The target is an EthD domain-containing protein.

Target sequence: MTATYTNLYPREAEFNGNYYVNTHMALAAELLGPSVLVSWELYRLPDDAPFSYEIAVTWASAEARQRALESDAGQTLARDVVNFSRMPPIVMLRRPLACGGP

Starting nanobody, numbered sequentially along the chain: QVQLVESGGGLVQAGGSLRLSCAASGATVEGLTMTWFRQAPGKEREFVAAVVGFFDETTYLPSVKGRFTISRDNAKNTVYLQMSSLKPEDTAVYYCGGGFGFNFYLEEDIRYWGQGTQVTVSS

Predicted starting complex, target first:
């Protein structure tokens, strides 16, 4: 079962979206591959919000994410965060409660 | 396999100071988000302080901010909690916690735990 984590970057982090998209996530795709890192979505938040960007990252499972975080690849990617953000993100597992539509 | 071992707890009078140590093996503390939690008798384990992996960013429980300082010594692969101006309400078992990634606030965010060290603050 896939697991999606919300990553929120504070406004003070001065998040570099071009680096994130073109360098960090290219490196993530290379090091982890699609069997571990399923997808990601980058969102710019309103200028008056306390967070400037949200990234929803979908992993193959919470266990696959944990193994990735503990790996050399995952540690390389965690270290790379300092290259596009002055502050660490706040990271939260999304637990689905409901969905709907008309 | 990451292992965490706390030391430095003890009995101290109110207003006193203690320094807790958490020695890590199996990973470097530079890359780990390192935390301290505490648990008083009959209470839930509560967050005290964190230093986030690869960052110098620190976070503190509001009631200890200004009195407690978390620090990382990469050469010794050890994290410290310097506690000053101790109060009887600080009496608890203090646990060192760690994990890869940037999560730290909840007990469930912590992957690796030490055994805990008792701090008792007498009035």
């Amino acid at each position: 079962m896939t697991a999606t984590y919300t990553n929120l970057y504070p406004r003070e982090a001065e998040f570099n979206g071009n680096y994130y998209v073109n360098t960090h996530m290219a490196l993530a795709a290379e090091l982890l591959g699609p069997s571990v890192l399923v997808s990601w979505e980058l969102y710019r938040l309103p200028d008056d919000a306390p967070f400037s960007y949200e990234i929803a990252v979908t992993w193959a499972s919470a266990e696959a994410r944990q193994r990735a975080l503990e790996s050399d690849a995952g540690q390389t990617l965690a270290r790379d965060v300092v290259n596009f953000s002055r502050m660490p993100p706040i990271v939260m597992l999304r637990r689905p409660l409901a969905c709907g539509g008309p | 396999q990451v292992q965490l071992v706390e030391s430095g707890g003890g009995l101290v009078q109110a207003g006193g100071s203690l320094r807790l140590s958490c020695a890590a093996s199996g990973a470097t503390v530079e890359g780990l988000t390192m935390t301290w939690f505490r648990q008083a008798p009959g209470k839930e384990r509560e967050f005290v302080a964190a230093v986030v992996g690869f960052f110098d960013e620190t976070t503190y429980l509001p009631s200890v901010k200004g009195r407690f300082t978390i620090s990382r010594d990469n050469a010794k692969n050890t994290v410290y909690l310097q506690m000053s101006s101790l109060k009887p309400e600080d009496t608890a078992v203090y646990y060192c916690g760690g994990g890869f990634g940037f999560n730290f606030y909840l007990e469930e965010d912590i992957r690796y735990w030490g055994q805990g060290t008792q701090v008792t603050v007498s009035s």

All structures here are modeled, so every effect on binding is a prediction rather than a measurement.

## Variant 1

Problem: The starting nanobody is our first reference. Its CDR3 residue F102 rests against target A78, V81, P88, P89 and V91, while its Y112 grazes target E70. What does F102→Y/Y112→L do?

Solution: The calculation strongly disfavors it and finds no reliable pose. The added hydroxyl may suit the nonpolar patch poorly, but either change could be responsible.

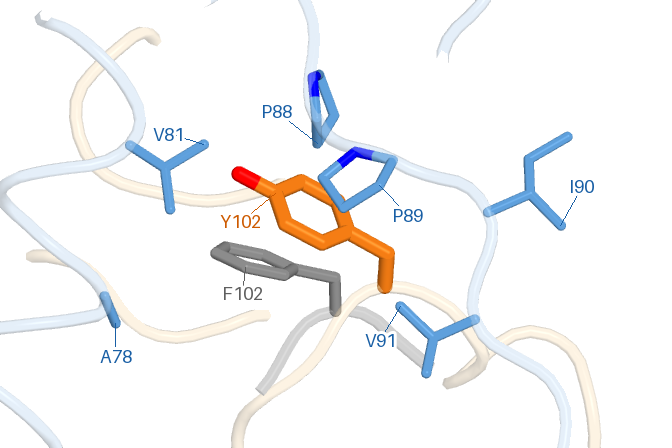
F102→Y is overlaid on the reference pose near target A78, V81, P88, P89 and V91, with the old side chain gray, the new orange and the target blue. Dashes in these pictures mark polar contacts in a single prediction; some don't hold up in repeat predictions, and the text doesn't count them.

## Variant 2

Problem: In CDR3, G99 has no stable target contact, while N103 touches target V91 and hydrogen-bonds to its backbone. How does G99→T/N103→Q fare?

Solution: It is expected to enhance affinity and becomes the reference. Q103 trades the backbone bond for one to target R65 and lies against target Y5 and V91. Its longer reach probably helps, though T99, still without a partner, could act indirectly.

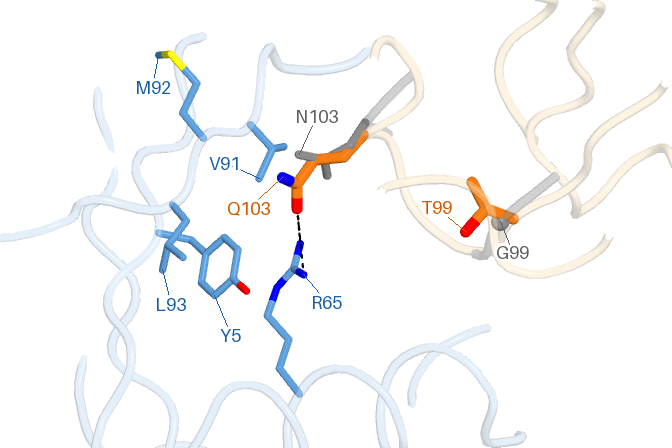
G99→T/N103→Q is shown with target Y5, R65 and V91.

## Variant 3

Problem: In CDR2, F54 leans on target A78 and R79, and E57 on target M87 and P88. What follows from F54→T/E57→V?

Solution: Predicted affinity falls sharply. T54 only brushes target R79 and V82, V57 keeps just P88, and binder E30 loses its salt bridge to target R79. The smaller side chains likely cover too little surface.

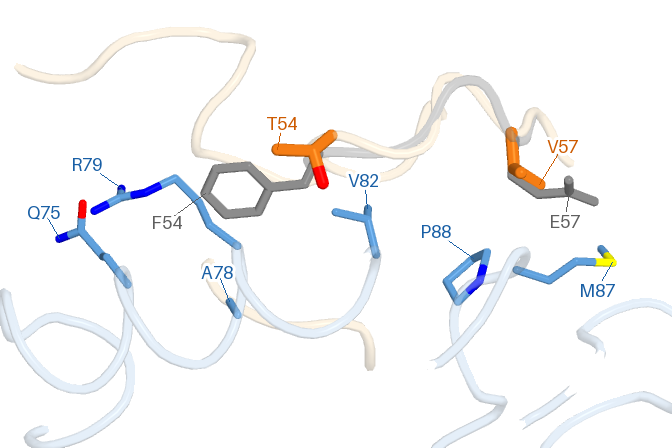
F54→T/E57→V is shown with target A78, R79, M87 and P88.

## Variant 4

Problem: CDR2's G53 makes no lasting contact, and E57 meets target M87 and P88. What about G53→A/E57→Y?

Solution: The calculation favors the pair, making it the reference. Y57 covers the same two residues, and A53 has no steady partner. Target Q75 gains a backbone hydrogen bond with binder G31 and contact with binder F54. A ring may suit methionine and proline better than a charge does, or alanine may steady the loop.

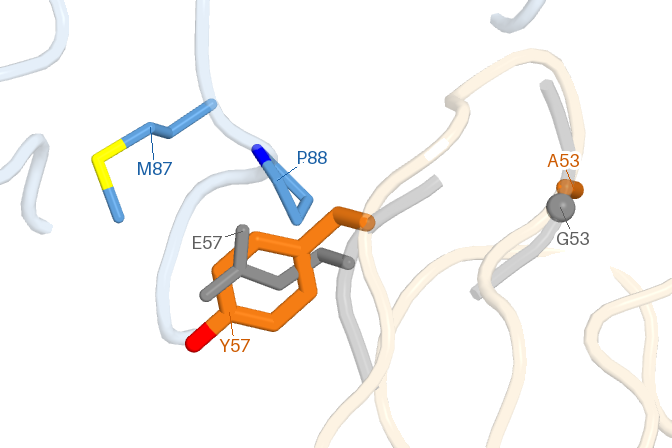
G53→A/E57→Y is shown with target M87 and P88.

## Variant 5

Problem: Y105 in CDR3 has no consistent contact with the target. Does Y105→R matter?

Solution: This change is expected to enhance affinity and joins the reference. R105 merely skims target I90, so the contacts do not explain the gain.

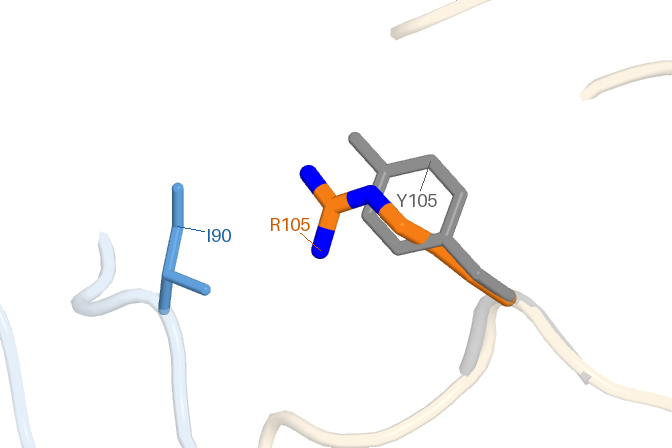
Y105→R is shown with target I90.

## Variant 6

Problem: Binder Y57 covers target M87 and P88, and G101 in CDR3 grazes target L69. How does Y57→P/G101→V compare?

Solution: It is heavily disfavored by the calculation. V101 settles against L69, but P57 loses touch with the target, and binder Q103 lets go of target Y5 and R65. Adding proline and removing glycine both restrict the backbone, which may distort the loops.

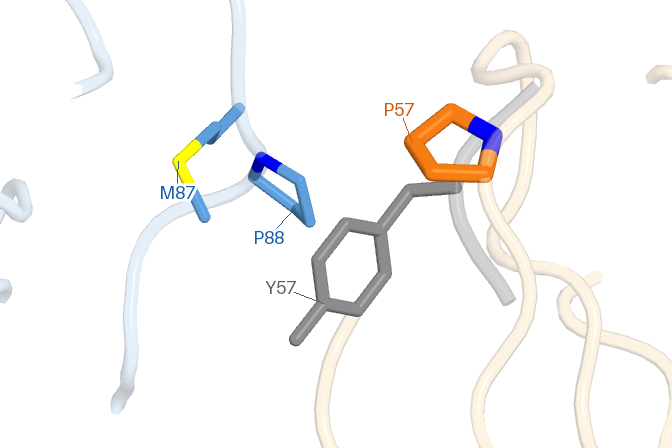
Y57→P is shown with target M87 and P88.

## Variant 7

Problem: Binder F102 now sits against target A78, V81, P88 and P89. What happens with F102→L?

Solution: A large reduction in affinity is expected. L102 retains only P89, and binder G31 and F54 lose target Q75. Leucine is hydrophobic too, but apparently cannot span the patch as a broad ring does.

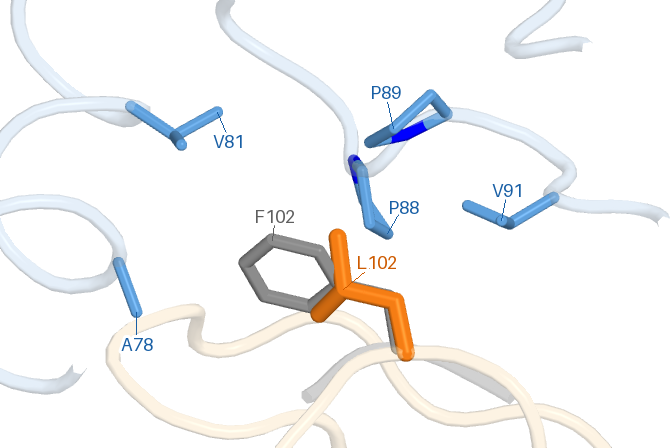
F102→L is shown with target A78, V81, P88 and P89.

## Variant 8

Problem: In CDR2, F54 touches target Q75, A78 and R79, while F55 nestles among target V81, V82, R86, M87 and P88. What does F54→Y/F55→G do?

Solution: The calculation disfavors it. Y54 keeps its neighbors and adds a hydrogen bond to Q75, but G55 scarcely reaches V82. The missing ring at 55 is the likelier cause.

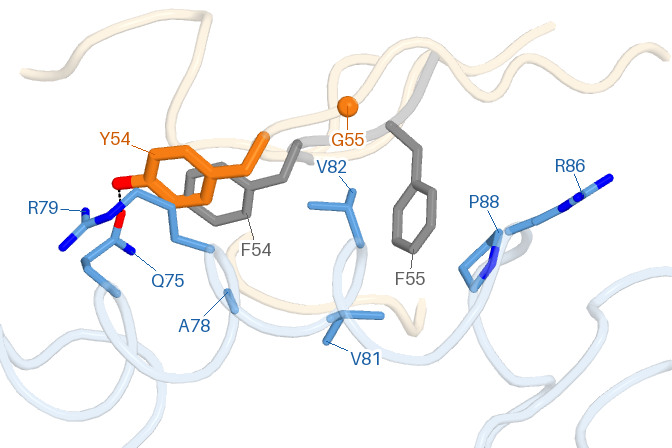
F54→Y/F55→G is shown with target Q75, A78, R79, V81, V82 and P88.

## Variant 9

Problem: With binder F54 against target Q75, A78 and R79, how does F54→Y fare alone?

Solution: Predicted affinity is about unchanged, and the reference stays. Y54 holds A78 and R79, though both it and binder G31 lose Q75. This points to F55→G as the source of the previous loss.

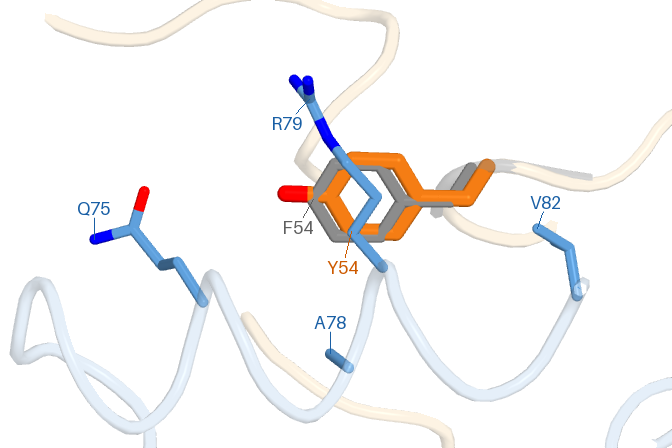
F54→Y is shown with target Q75, A78, R79 and V82.

## Variant 10

Problem: Binder Q103 contacts target Y5, V91 and R65, while binder R105 brushes target I90. What comes of Q103→G/R105→Y?

Solution: It is expected to reduce affinity greatly. Neither new residue holds a steady contact, and a new hydrogen bond from binder Y112 to target E70 does not compensate. Stripping the side chain at 103 and undoing the favored change at 105 probably both cost something.

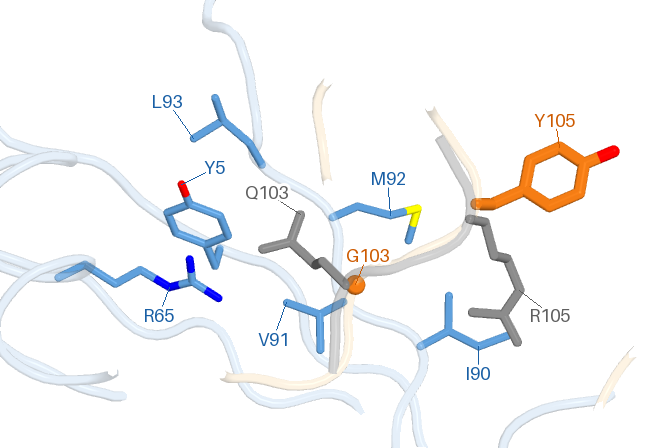
Q103→G/R105→Y is shown with target Y5, R65, I90 and V91.

## Variant 11

Problem: G31 in CDR1 makes a backbone hydrogen bond with target Q75, and binder F55 lies among target V81, V82 and R86 through P88. How does G31→W/F55→T compare?

Solution: The variant is strongly disfavored, with no dependable modeled pose. Losing the F55 ring plausibly hurts, and a bulky tryptophan may crowd the interface, but their effects cannot be separated.

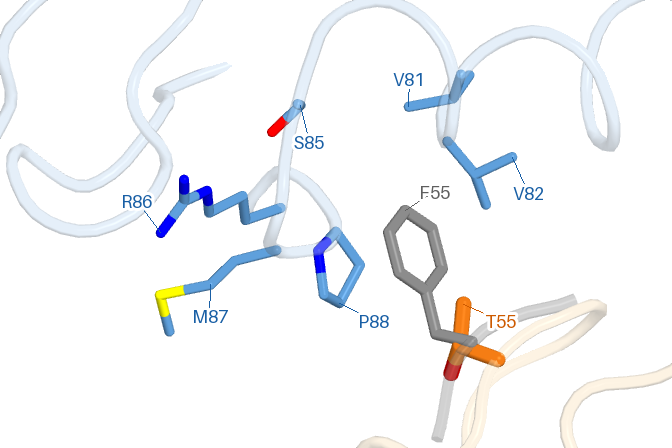
F55→T is overlaid on the reference pose near target V81, V82, R86, M87 and P88.

## Variant 12

Problem: Binder F54 meets target Q75, A78 and R79. Binder Q103 touches target Y5 and V91 and hydrogen-bonds to R65. What about F54→Y/Q103→I?

Solution: The calculation has no real preference, so the reference stands. Y54 behaves as it does alone, and I103 keeps Y5 and V91 without bonding to R65. Packing therefore seems to matter more at 103 than that hydrogen bond.

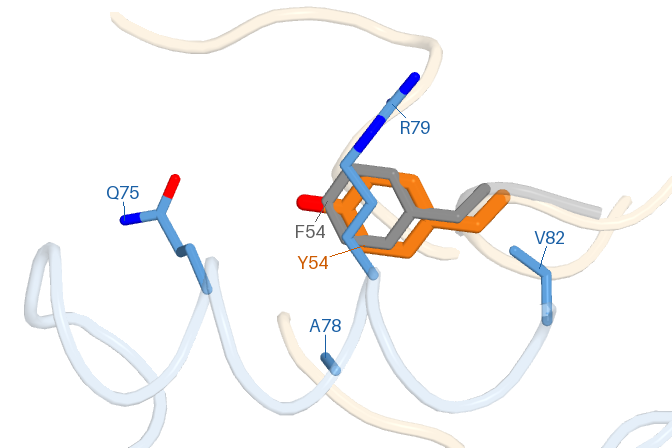
F54→Y is shown with target Q75, A78, R79 and V82.

## Variant 13

Problem: The ring of binder F54 lies along target Q75, A78 and R79. What does F54→S do?

Solution: Affinity is expected to drop. S54 only grazes target A78, R79 and V82, and binder G31 loses its bond to Q75. Serine is probably too small to cover this helix face.

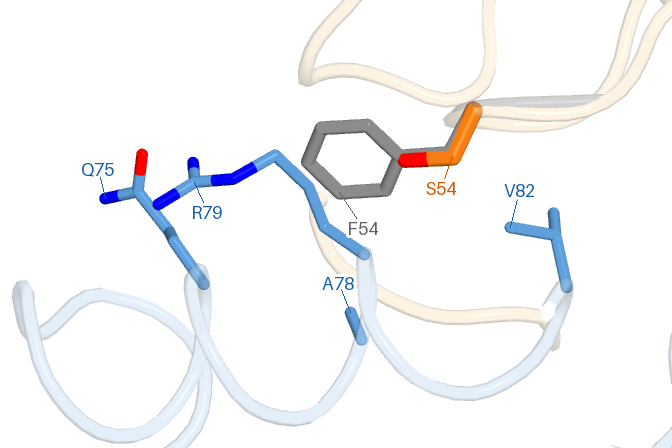
F54→S is shown with target Q75, A78, R79 and V82.

## Variant 14

Problem: Binder F54 contacts target Q75, A78 and R79, and binder Y57 contacts target M87 and P88. How does F54→Y/Y57→F fare?

Solution: It is roughly neutral in the calculation and is not carried forward. Y54 keeps A78 and R79, and F57 keeps both its partners, suggesting that the hydroxyl at 57 is dispensable.

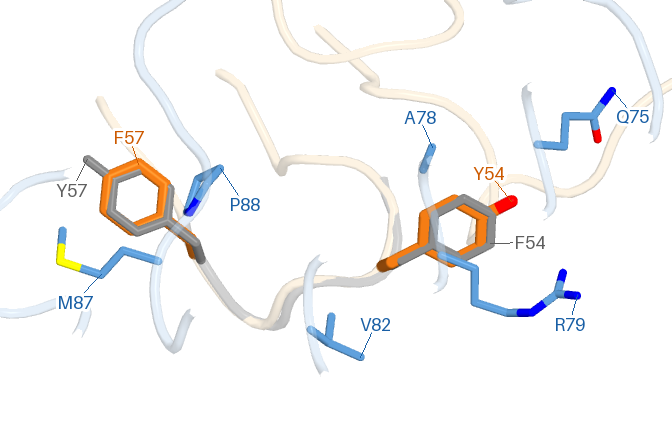
F54→Y/Y57→F is shown with target A78, R79, M87 and P88.

## Variant 15

Problem: Binder F55 and F102 share target V81 and P88. The former also touches V82, R86 and M87, and the latter A78 and P89. What follows from F55→H/F102→L?

Solution: The calculation disfavors this by a wide margin. H55 keeps only V82, and L102 only P89. The more polar histidine may fit poorly, but F102→L alone already brings a large predicted loss.

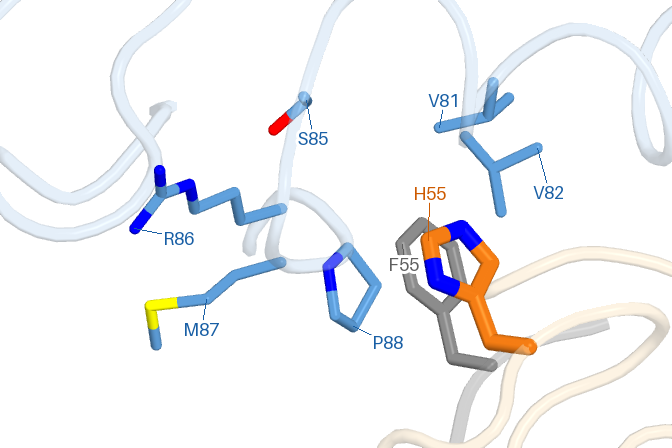
F55→H is shown with target V81, V82, R86, M87 and P88.

## Variant 16

Problem: Binder F54 rests on target Q75, A78 and R79. What happens with F54→L?

Solution: Expected affinity declines steeply. L54 holds A78 and R79, but Q75 loses its contacts with positions 31 and 54, and binder F102 slips off A78. A ring at 54 may help seat its neighbors, though the contacts do not clearly explain why leucine fares worse than serine.

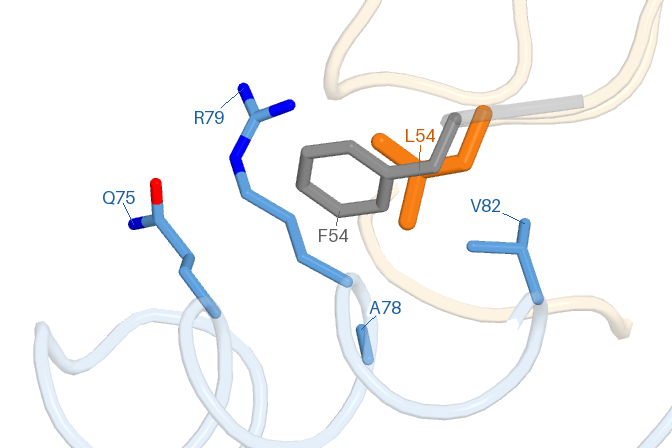
F54→L is shown with target Q75, A78, R79 and V82.

## Variant 17

Problem: R111 in CDR3 forms a salt bridge with target E70. Does R111→K matter?

Solution: Predicted affinity holds about level, and the reference keeps arginine. K111 forms the same bridge, so either positive side chain appears to serve.

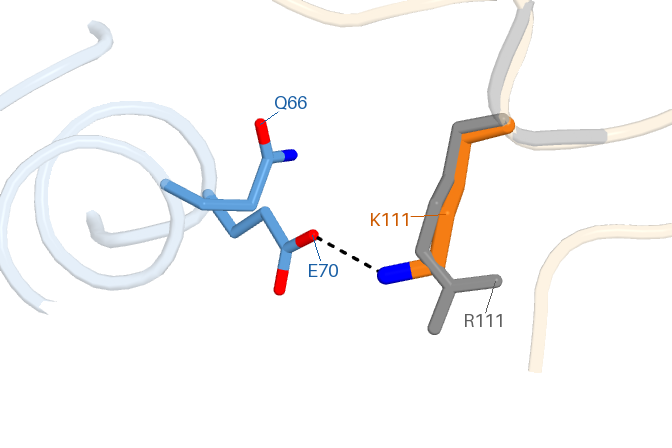
R111→K is shown with target Q66 and E70.

## What the predictions favor

The best design carries G53→A/E57→Y/G99→T/N103→Q/Y105→R. The calculation strongly favors it over the start and models its interface with confidence.

Final sequence: QVQLVESGGGLVQAGGSLRLSCAASGATVEGLTMTWFRQAPGKEREFVAAVVAFFDYTTYLPSVKGRFTISRDNAKNTVYLQMSSLKPEDTAVYYCGGTFGFQFRLEEDIRYWGQGTQVTVSS

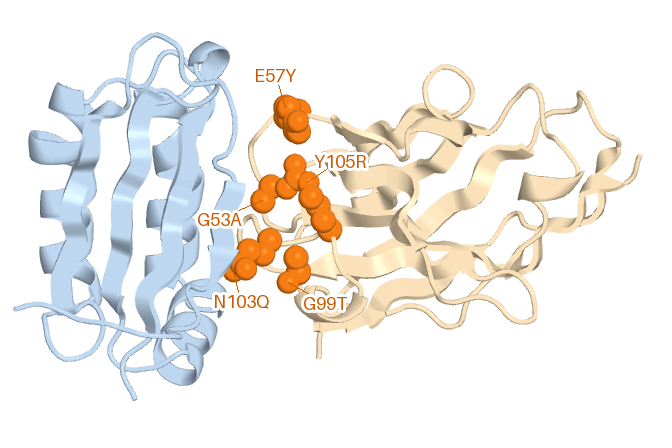
The final complex shows the target in pale blue and the binder in pale orange, with side chains that differ from the start as orange spheres.

The predictions favor an aromatic core on the binder. Phenylalanines at 55 and 102 cover the largely nonpolar surface around target V81 and P88. Either phenylalanine or tyrosine suits position 54, against target A78 and R79, and position 57, against target M87 and P88.

Around that core, the models accept glutamine or isoleucine at 103, reaching target Y5 and V91, and either arginine or lysine at 111, facing target E70. They prefer arginine to tyrosine at 105, for unclear reasons. Binder E30 pairs with target R79, binder V52 touches target P88, and binder F100 covers target L69, E70 and Q75, although no variant tests these three.

To preserve predicted affinity, avoid small or aliphatic replacements for the core rings, even hydrophobic leucine. Tyrosine at 102, histidine at 55, proline at 57, glycine at 103 and larger residues at 31 or 101 also warrant caution, though each appears only within a disfavored pair.